# Engineering an antibody against an acetolactate synthase small subunit-like ACT domain protein

The target was an acetolactate synthase small subunit-like ACT domain-containing protein from Empedobacter, possibly a single domain of it.

Target sequence: METIHLTVENQVGALERIITVFTRNRININHLEVVQQQNNLANVEITYHPTHLTKDKLVLQFYRIIEIKHINSNKL

Starting antibody Fv: VH: QVQLVQSGAEVKKPGSSVKVSCKASGYTYDISLDHWVRQAPGQGLEWIGVIWLSDGSTAYNQKFKGRATITADKSTSTAYMELSSLRSEDTAVYYCARFSLQEGYDPSHVYVWGQGTLVTVSS VL: QIQLTQSPSSLSASVGDRVTITCSASSSVYSVYWYQQKPGKAPKAWIYKTNELASGVPSRFSGSGSGTDYTLTISSLQPEDFATYYCQQDEDDIATFGGGTKVEIK

The two are predicted to dock like this:
């Protein structure tokens, strides 16, 4: 099980774009938590089972999403 | 700041091969990808292919598939691009562009480019 | 494979002019990169994630767009801005570049 942490600007459709990354790569999400923060940001924590897609390739797909301001994949 | 150093200029005859190297100075991250891009005189940028240094997987522009081979040495943070069956239209400056992943997401917001390697193919 | 079309291919402008360069993708992408290239030099990262300026890039530069349509704007052109600008995307781990826009002195 791997966990990714995202700091996300809270815009309509941002979470959908994030979830679509997992759908496109056929990765089932085991746990999803969204915690609102100040300054129109949210912390998004996603736990999933590793697949054929490496962590660095997955992180790069998130990097392209404008609303994502910070990515950390090394927790848990 | 990370810098990429490419091998020196080369003059080649048609039908031969060239191998260009791209070495990072200043860090040893295993999680990176290198794009290879060329630019013919007076022309735009043309993508050749990519390698992921972490697992050695590659993808190529179909124009170069069968002629281009991209490899890497993780221990030296060096990537290589070899182009075979050279023709005069392969005369170009060849660039590597490296994207590296680091904990805390720091270097992932830009690609770093090498200085370029001029390859001249002439008889 | 996603193709990028830049417009115009070249333009002539005066110092102080507002300049807009467009980049159109053949299918939707999340973001684009922009590079500045001067003759005889490697491209430099200029704008990433559509609208984030690379370190050292002057604030007169801006990027915008979404889906298939992206722009780079120079609010008040300066002498050092005369260069060729390229857009790039790497959505599917395959990098593609626009054809470039050469900005020249009028």
């Amino acid at each position: 099980m791997e966990t990714i942490h995202l700091t996300v600007e809270n815009q309509v459709g941002a979470l959908e774009r994030i979830i679509t990354v997992f759908t496109r790569n056929r990765i089932n999400i085991n746990h999803l938590e969204v915690v609102q923060q100040q300054n129109n940001l949210a912390n998004v924590e996603i736990t999933y089972h590793p697949t054929h897609l490496t962590k660095d390739k997955l992180v790069l797909q998130f990097y392209r999403i404008i609303e994502i301001k910070h990515i950390n994949s090394n927790k848990l | 700041q990370v810098q990429l150093v490419q091998s020196g200029a080369e003059v080649k005859k048609p039908g031969s091969s060239v191998k260009v190297s791209c070495k990072a100075s200043g860090y040893t991250y295993d999680i990176s990808l290198d794009h290879w891009v060329r630019q013919a005189p007076g022309q735009g940028l043309e993508w050749i292919g990519v390698i992921w240094l972490s697992d050695g997987s590659t993808a190529y522009n179909q124009k170069f598939k069968g002629r281009a081979t991209i490899t890497a040495d993780k221990s030296t943070s060096t990537a290589y691009m070899e182009l075979s069956s050279l023709r005069s239209e392969d005369t170009a400056v060849y660039y590597c562009a490296r994207f590296s992943l680091q904990e805390g997401y720091d270097p992932s917001h830009v690609y770093v480019w090498g200085q370029g390697t001029l390859v001249t193919v002439s008889s | 494979q996603i193709q990028l079309t830049q417009s115009p291919s070249s333009l002539s402008a005066s110092v102080g002019d507002r300049v807009t360069i467009t980049c159109s993708a053949s299918s939707s992408v999340y973001s684009v990169y922009w590079y500045q290239q001067k003759p005889g030099k490697a491209p430099k990262a200029w704008i990433y994630k559509t609208n984030e300026l690379a370190s050292g890039v002057p604030s007169r530069f801006s990027g915008s767009g979404s889906g298939t349509d992206y722009t780079l704007t120079i609010s008040s052109l300066q002498p050092e801005d005369f260069a060729t600008y390229y857009c790039q995307q790497d959505e599917d781990d395959i990098a593609t570049f626009g054809g470039g826009t050469k900005v020249e002195i009028k």

The site centered on a target helix bearing Asp56, Lys57, Leu60, Tyr63 and Arg64. The heavy chain mainly covered Asp56 through Tyr63, while the light chain met Tyr63, Arg64, the following loop and Arg24.

Antibody residues are labeled heavy-chain or light-chain and numbered sequentially along each chain; all others belong to the target. Every structure and outcome here was computed, and none was measured experimentally.

## Variant 1: heavy-chain isoleucine 31 to arginine

This replacement was predicted to strengthen binding. Isoleucine had packed against Asp56, whereas arginine formed a salt bridge with it, so charge pairing plausibly supplied the gain. The variant became the best design so far.

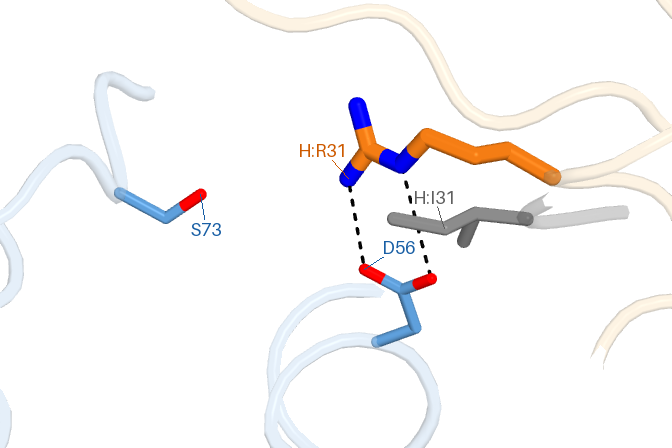
Heavy-chain isoleucine 31 to arginine near Asp56 and Ser73, with the old side chain gray, the new one orange and target residues blue. Dashes in these pictures mark polar contacts in a single prediction; some don't hold up in repeat predictions, and the text doesn't count them.

## Variant 2: heavy-chain glutamine 102 to aspartate; light-chain tyrosine 30 to aspartate and glutamate 91 to aspartate

These replacements seemed to leave predicted affinity about the same and were not kept. Light-chain Tyr30 had touched Arg17, Val21, Arg24, Arg64 and Ile65; aspartate retained the Arg64 packing and made a salt bridge to Arg24. Light-chain residue 91 switched its salt bridge from Arg24 to Arg64, light-chain Asp92 lost its bridge to Arg24, and heavy-chain Asp102 only grazed Tyr63. Gains and losses may have canceled.

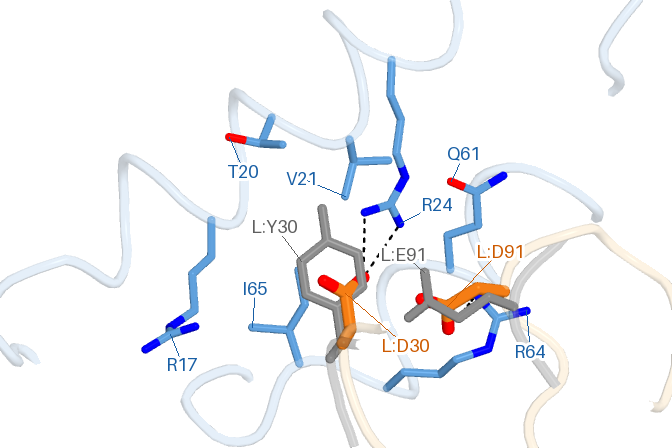
Light-chain tyrosine 30 and glutamate 91, each changed to aspartate, near Arg24 and Arg64.

## Variant 3: heavy-chain arginine 31 to isoleucine, glutamine 102 to asparagine and glycine 104 to asparagine

The combined effect was to reduce modelled binding. Heavy-chain residue 31 traded its Asp56 salt bridge for packing, and neither asparagine gained a firm contact. Heavy-chain Leu101 also lost Asp56, and light-chain Tyr30 lost Val21. The missing bridge may have mattered, but its effect was not isolated.

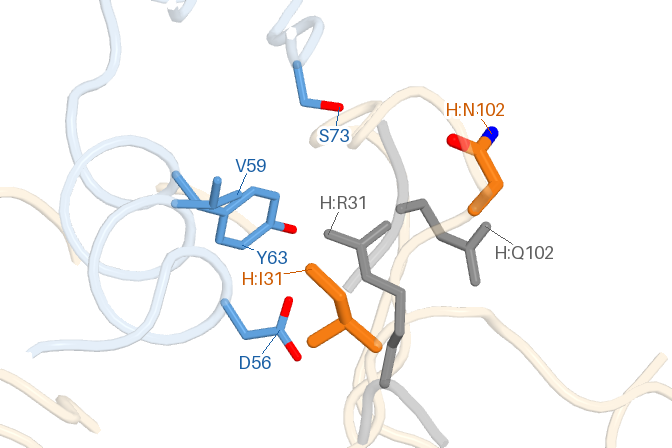
Heavy-chain arginine 31 to isoleucine and glutamine 102 to asparagine, with Asp56, Val59 and Tyr63.

## Variant 4: heavy-chain glutamine 102 to asparagine

Against the best design so far, this replacement was computed to be roughly equivalent and was set aside. Neither amide held the target steadily. Light-chain Tyr30 again lost Val21, suggesting that the preceding decline came from the other replacements or their combination.

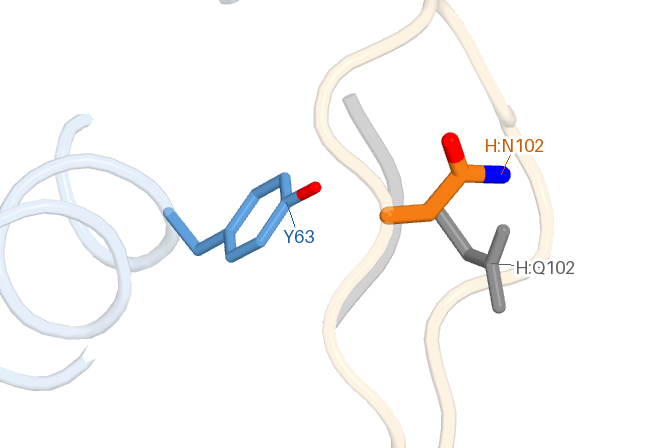
Heavy-chain glutamine 102 to asparagine, with Tyr63.

## Variant 5: heavy-chain glutamine 102 to isoleucine; light-chain tyrosine 30 to serine and lysine 49 to tyrosine

Predicted affinity fell sharply, and no reliable complex emerged. Light-chain Lys49 had packed against Ile66 and hydrogen-bonded to the backbone of Ile65 and Ile68. A rigid tyrosine could hardly mimic lysine's flexible reach, and serine offers little of light-chain Tyr30's surface, so either replacement could have contributed.

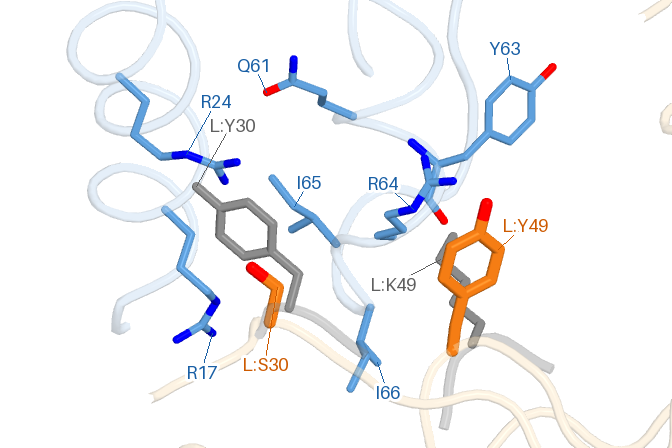
Light-chain lysine 49 to tyrosine and tyrosine 30 to serine, laid onto the earlier pose near Arg24, Arg64 and Ile66.

## Variant 6: heavy-chain proline 107 to tyrosine

This replacement was predicted to weaken binding. Proline had made no lasting contact, whereas tyrosine packed against Tyr63 and Ile71 and hydrogen-bonded to the Tyr63 backbone. These added contacts did not explain the decline.

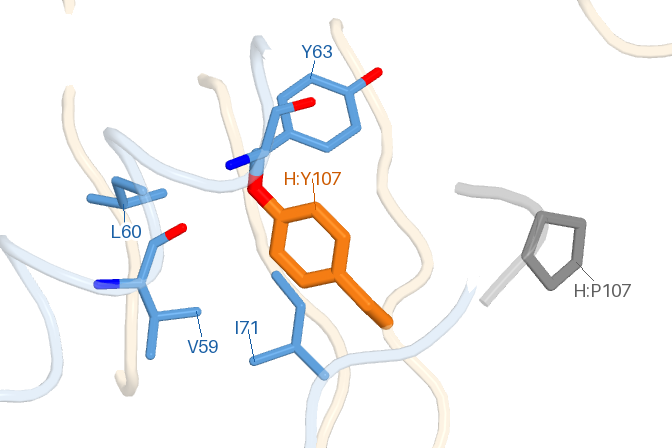
Heavy-chain proline 107 to tyrosine near Tyr63 and Ile71, with the old binder laid onto the new pose.

## Variant 7: heavy-chain leucine 101 to serine

Serine seemed to diminish modelled affinity. Leucine had lain against Asp56, Val59, Leu60 and Tyr63, but the small, polar serine reached only Tyr63. Lost nonpolar packing probably outweighed the new contacts that heavy-chain Arg31 made with Asp56, Val59 and Ser73.

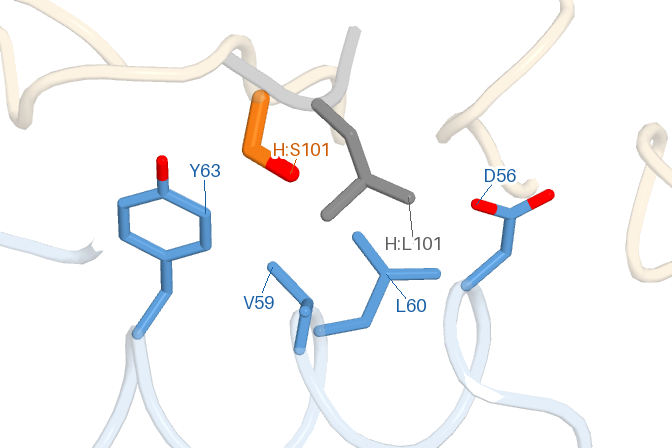
Heavy-chain leucine 101 to serine, with Asp56, Val59, Leu60 and Tyr63.

## Variant 8: heavy-chain glutamate 103 to leucine; light-chain tyrosine 30 to histidine and lysine 49 to leucine

Together these greatly reduced predicted binding and left the pose uncertain. Heavy-chain Glu103 had no stable contact to lose, but both light-chain residues did. In particular, a leucine side chain cannot donate lysine's hydrogen bonds to the target backbone, one possible cause.

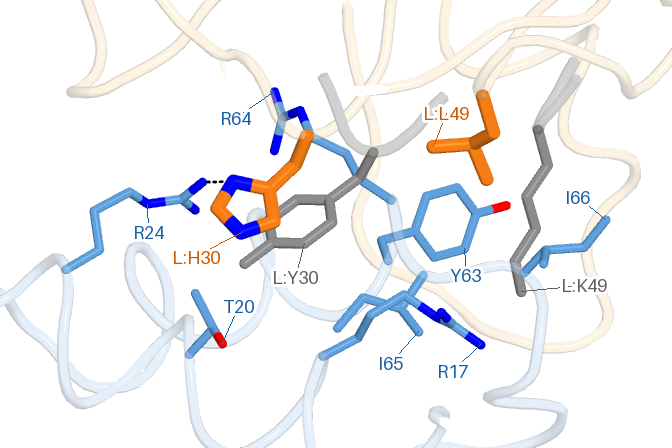
Light-chain tyrosine 30 to histidine and lysine 49 to leucine, with Arg24, Ile65 and Ile66.

## Variant 9: heavy-chain serine 57 to isoleucine

Computed binding roughly matched the best design so far, which was retained. Serine's hydrogen bond to Lys57 gave way to a glancing contact, suggesting that this bond contributed little.

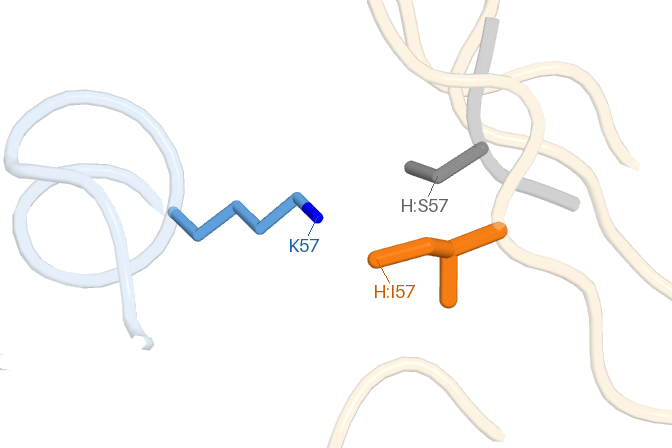
Heavy-chain serine 57 to isoleucine beside Lys57.

## Variant 10: heavy-chain leucine 33 to glycine, phenylalanine 99 to isoleucine and glycine 104 to alanine

Expected affinity dropped steeply, and the antibody could not be placed reliably. Heavy-chain Leu33 and Phe99 had both covered Leu60, with the phenylalanine also meeting Tyr63. Shrinking them may have hollowed out this hydrophobic contact, although adding a methyl group near His70 and Ile71 could also have mattered.

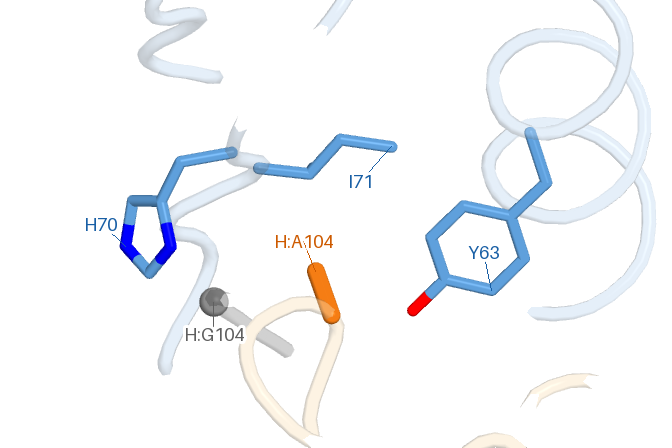
Heavy-chain glycine 104 to alanine, with Tyr63, His70 and Ile71.

## Variant 11: heavy-chain leucine 101 to lysine

Lysine was predicted to weaken binding severely, and it yielded no dependable pose. A long, positively charged side chain was presumably a poor fit where leucine had rested against Val59, Leu60 and Tyr63.

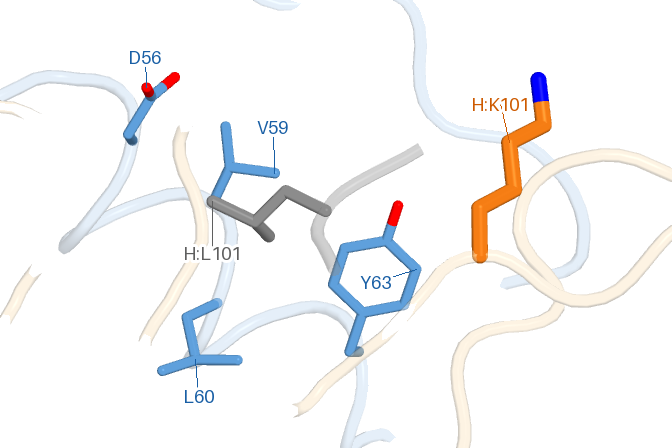
Heavy-chain leucine 101 to lysine, laid onto the earlier pose beside Val59, Leu60 and Tyr63.

## Variant 12: heavy-chain tryptophan 52 to valine, glutamate 103 to aspartate and tyrosine 105 to phenylalanine

These replacements appeared to diminish computed affinity greatly, leaving the binding geometry unresolved. Heavy-chain Trp52 had spanned Asp56, Lys57 and Leu60, while the other two residues had little or no contact. Loss of the broad indole ring was therefore the likeliest cause, though it was not tested alone.

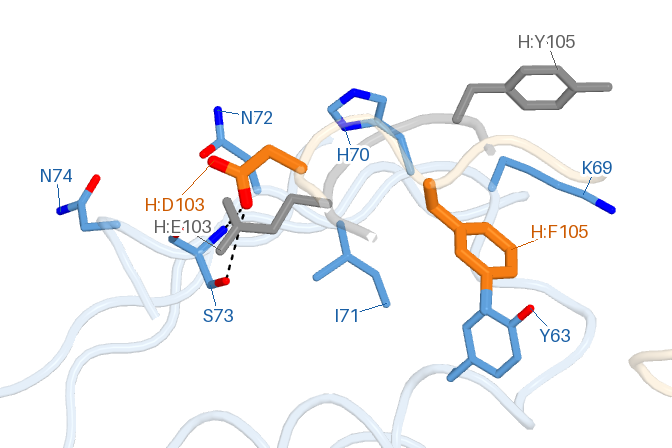
Heavy-chain tyrosine 105 to phenylalanine and glutamate 103 to aspartate, with His70 and Ile71.

## Variant 13: heavy-chain arginine 31 to glutamine and tyrosine 111 to phenylalanine; light-chain lysine 49 to asparagine

The effect was a large loss of predicted binding, with no trustworthy pose. Glutamine could not preserve the Asp56 salt bridge, and asparagine was probably too short to reproduce lysine's bonds to the target backbone. Heavy-chain Tyr111 had merely brushed Arg64.

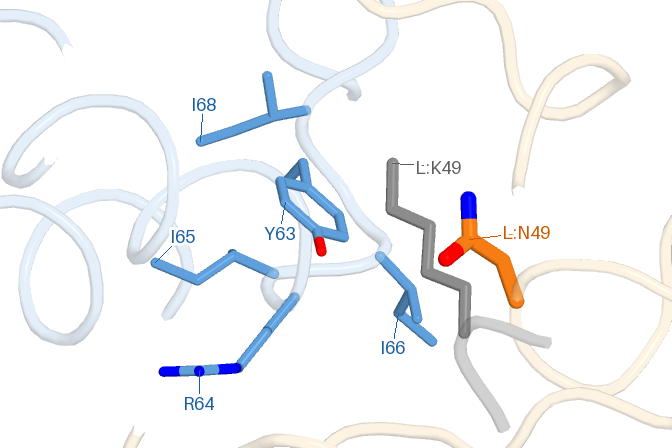
Light-chain lysine 49 to asparagine, with Ile65, Ile66 and Ile68.

## Variant 14: heavy-chain leucine 101 to aspartate

Aspartate was computed to bind worse than the best design so far. It packed against and hydrogen-bonded to Tyr63 but gave up Asp56, Val59 and Leu60. As with serine, extra contacts from heavy-chain Arg31 apparently failed to compensate.

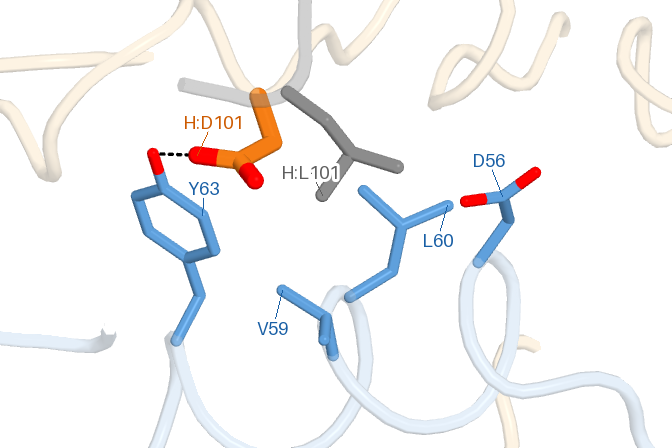
Heavy-chain leucine 101 to aspartate, with Asp56, Val59, Leu60 and Tyr63.

## Variant 15: heavy-chain glutamate 103 to valine and proline 107 to tyrosine; light-chain tyrosine 30 to aspartate

Predicted affinity rose, and all three replacements were carried forward. Previously unengaged positions now met the target's strand: heavy-chain Val103 packed against Ile71, and heavy-chain Tyr107 against His70 as well as the helical Tyr63. Light-chain Asp30 exchanged broad packing for a salt bridge to Arg24 while still touching Arg64.

Elsewhere, the heavy chain gained hydrogen bonds to Asp56 and Tyr63 but lost a salt bridge to Lys57 and some helix packing. No single replacement could be credited, especially since heavy-chain Tyr107 alone had been unfavorable.

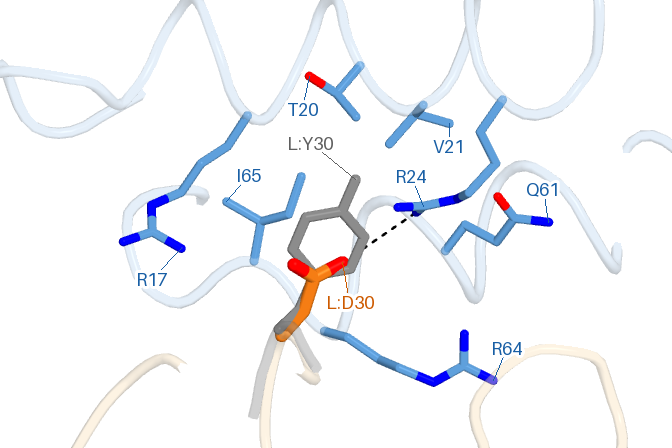
Light-chain tyrosine 30 to aspartate, with Arg24 and Arg64.

## Variant 16: heavy-chain arginine 31 to isoleucine

This reversion was predicted to strengthen binding greatly and was kept. Isoleucine gave up the Asp56 salt bridge but still packed against Asp56 and Val59. Heavy-chain Leu33 regained Leu60, and light-chain Asp93 formed a salt bridge with Arg64.

Arginine had been preferred in the starting design, so the choice depended on the surrounding sequence. Perhaps the compact isoleucine let the altered loops settle more closely against the target.

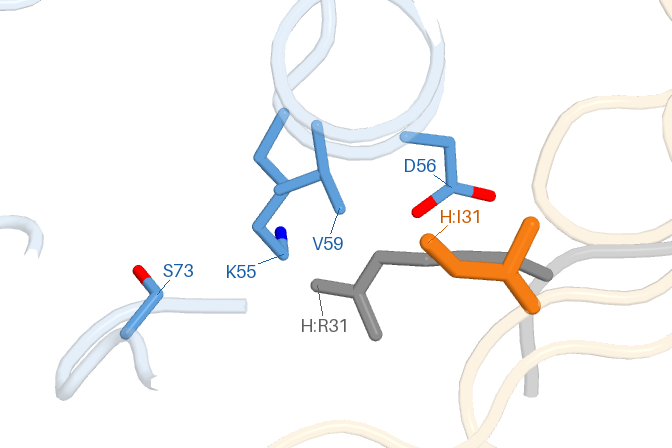
Heavy-chain arginine 31 to isoleucine, with Asp56 and Val59.

## The resulting design and the target's preferences

Variant 16 was the best overall, with far better predicted binding than the start. It differed only by heavy-chain Val103 and Tyr107 and light-chain Asp30.

Final sequence: VH: QVQLVQSGAEVKKPGSSVKVSCKASGYTYDISLDHWVRQAPGQGLEWIGVIWLSDGSTAYNQKFKGRATITADKSTSTAYMELSSLRSEDTAVYYCARFSLQVGYDYSHVYVWGQGTLVTVSS VL: QIQLTQSPSSLSASVGDRVTITCSASSSVDSVYWYQQKPGKAPKAWIYKTNELASGVPSRFSGSGSGTDYTLTISSLQPEDFATYYCQQDEDDIATFGGGTKVEIK

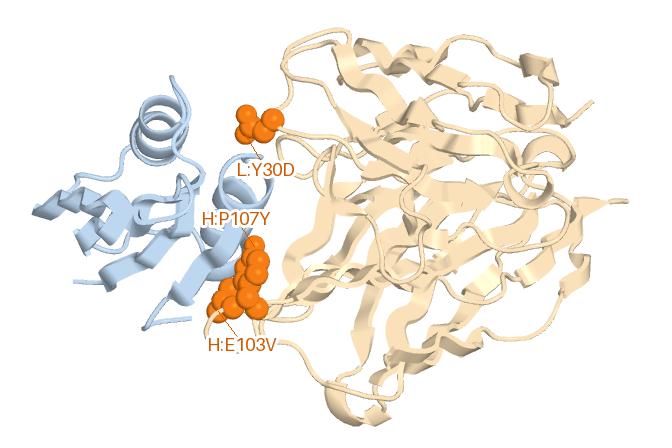
The final complex, with the target pale blue, the antibody pale orange and side chains differing from the start as orange spheres.

The predictions favored hydrophobic and aromatic cover for the helix around Leu60 and Tyr63, supplied by heavy-chain Leu33, Trp52, Phe99 and Leu101. They also favored, as a set, heavy-chain Val103 and Tyr107 along the Lys69 to Ile71 strand and an acidic light-chain Asp30 facing Arg24. With that set present, isoleucine outperformed arginine at heavy-chain position 31. Light-chain Asp90 and Asp93 paired with Arg64, while light-chain Lys49 donated hydrogen bonds to the target backbone.

The clearest change to avoid was a polar or charged residue at heavy-chain position 101. The predictions also disfavored shrinking the other hydrophobic residues covering Leu60 or replacing light-chain Lys49, although that evidence came only from combined replacements.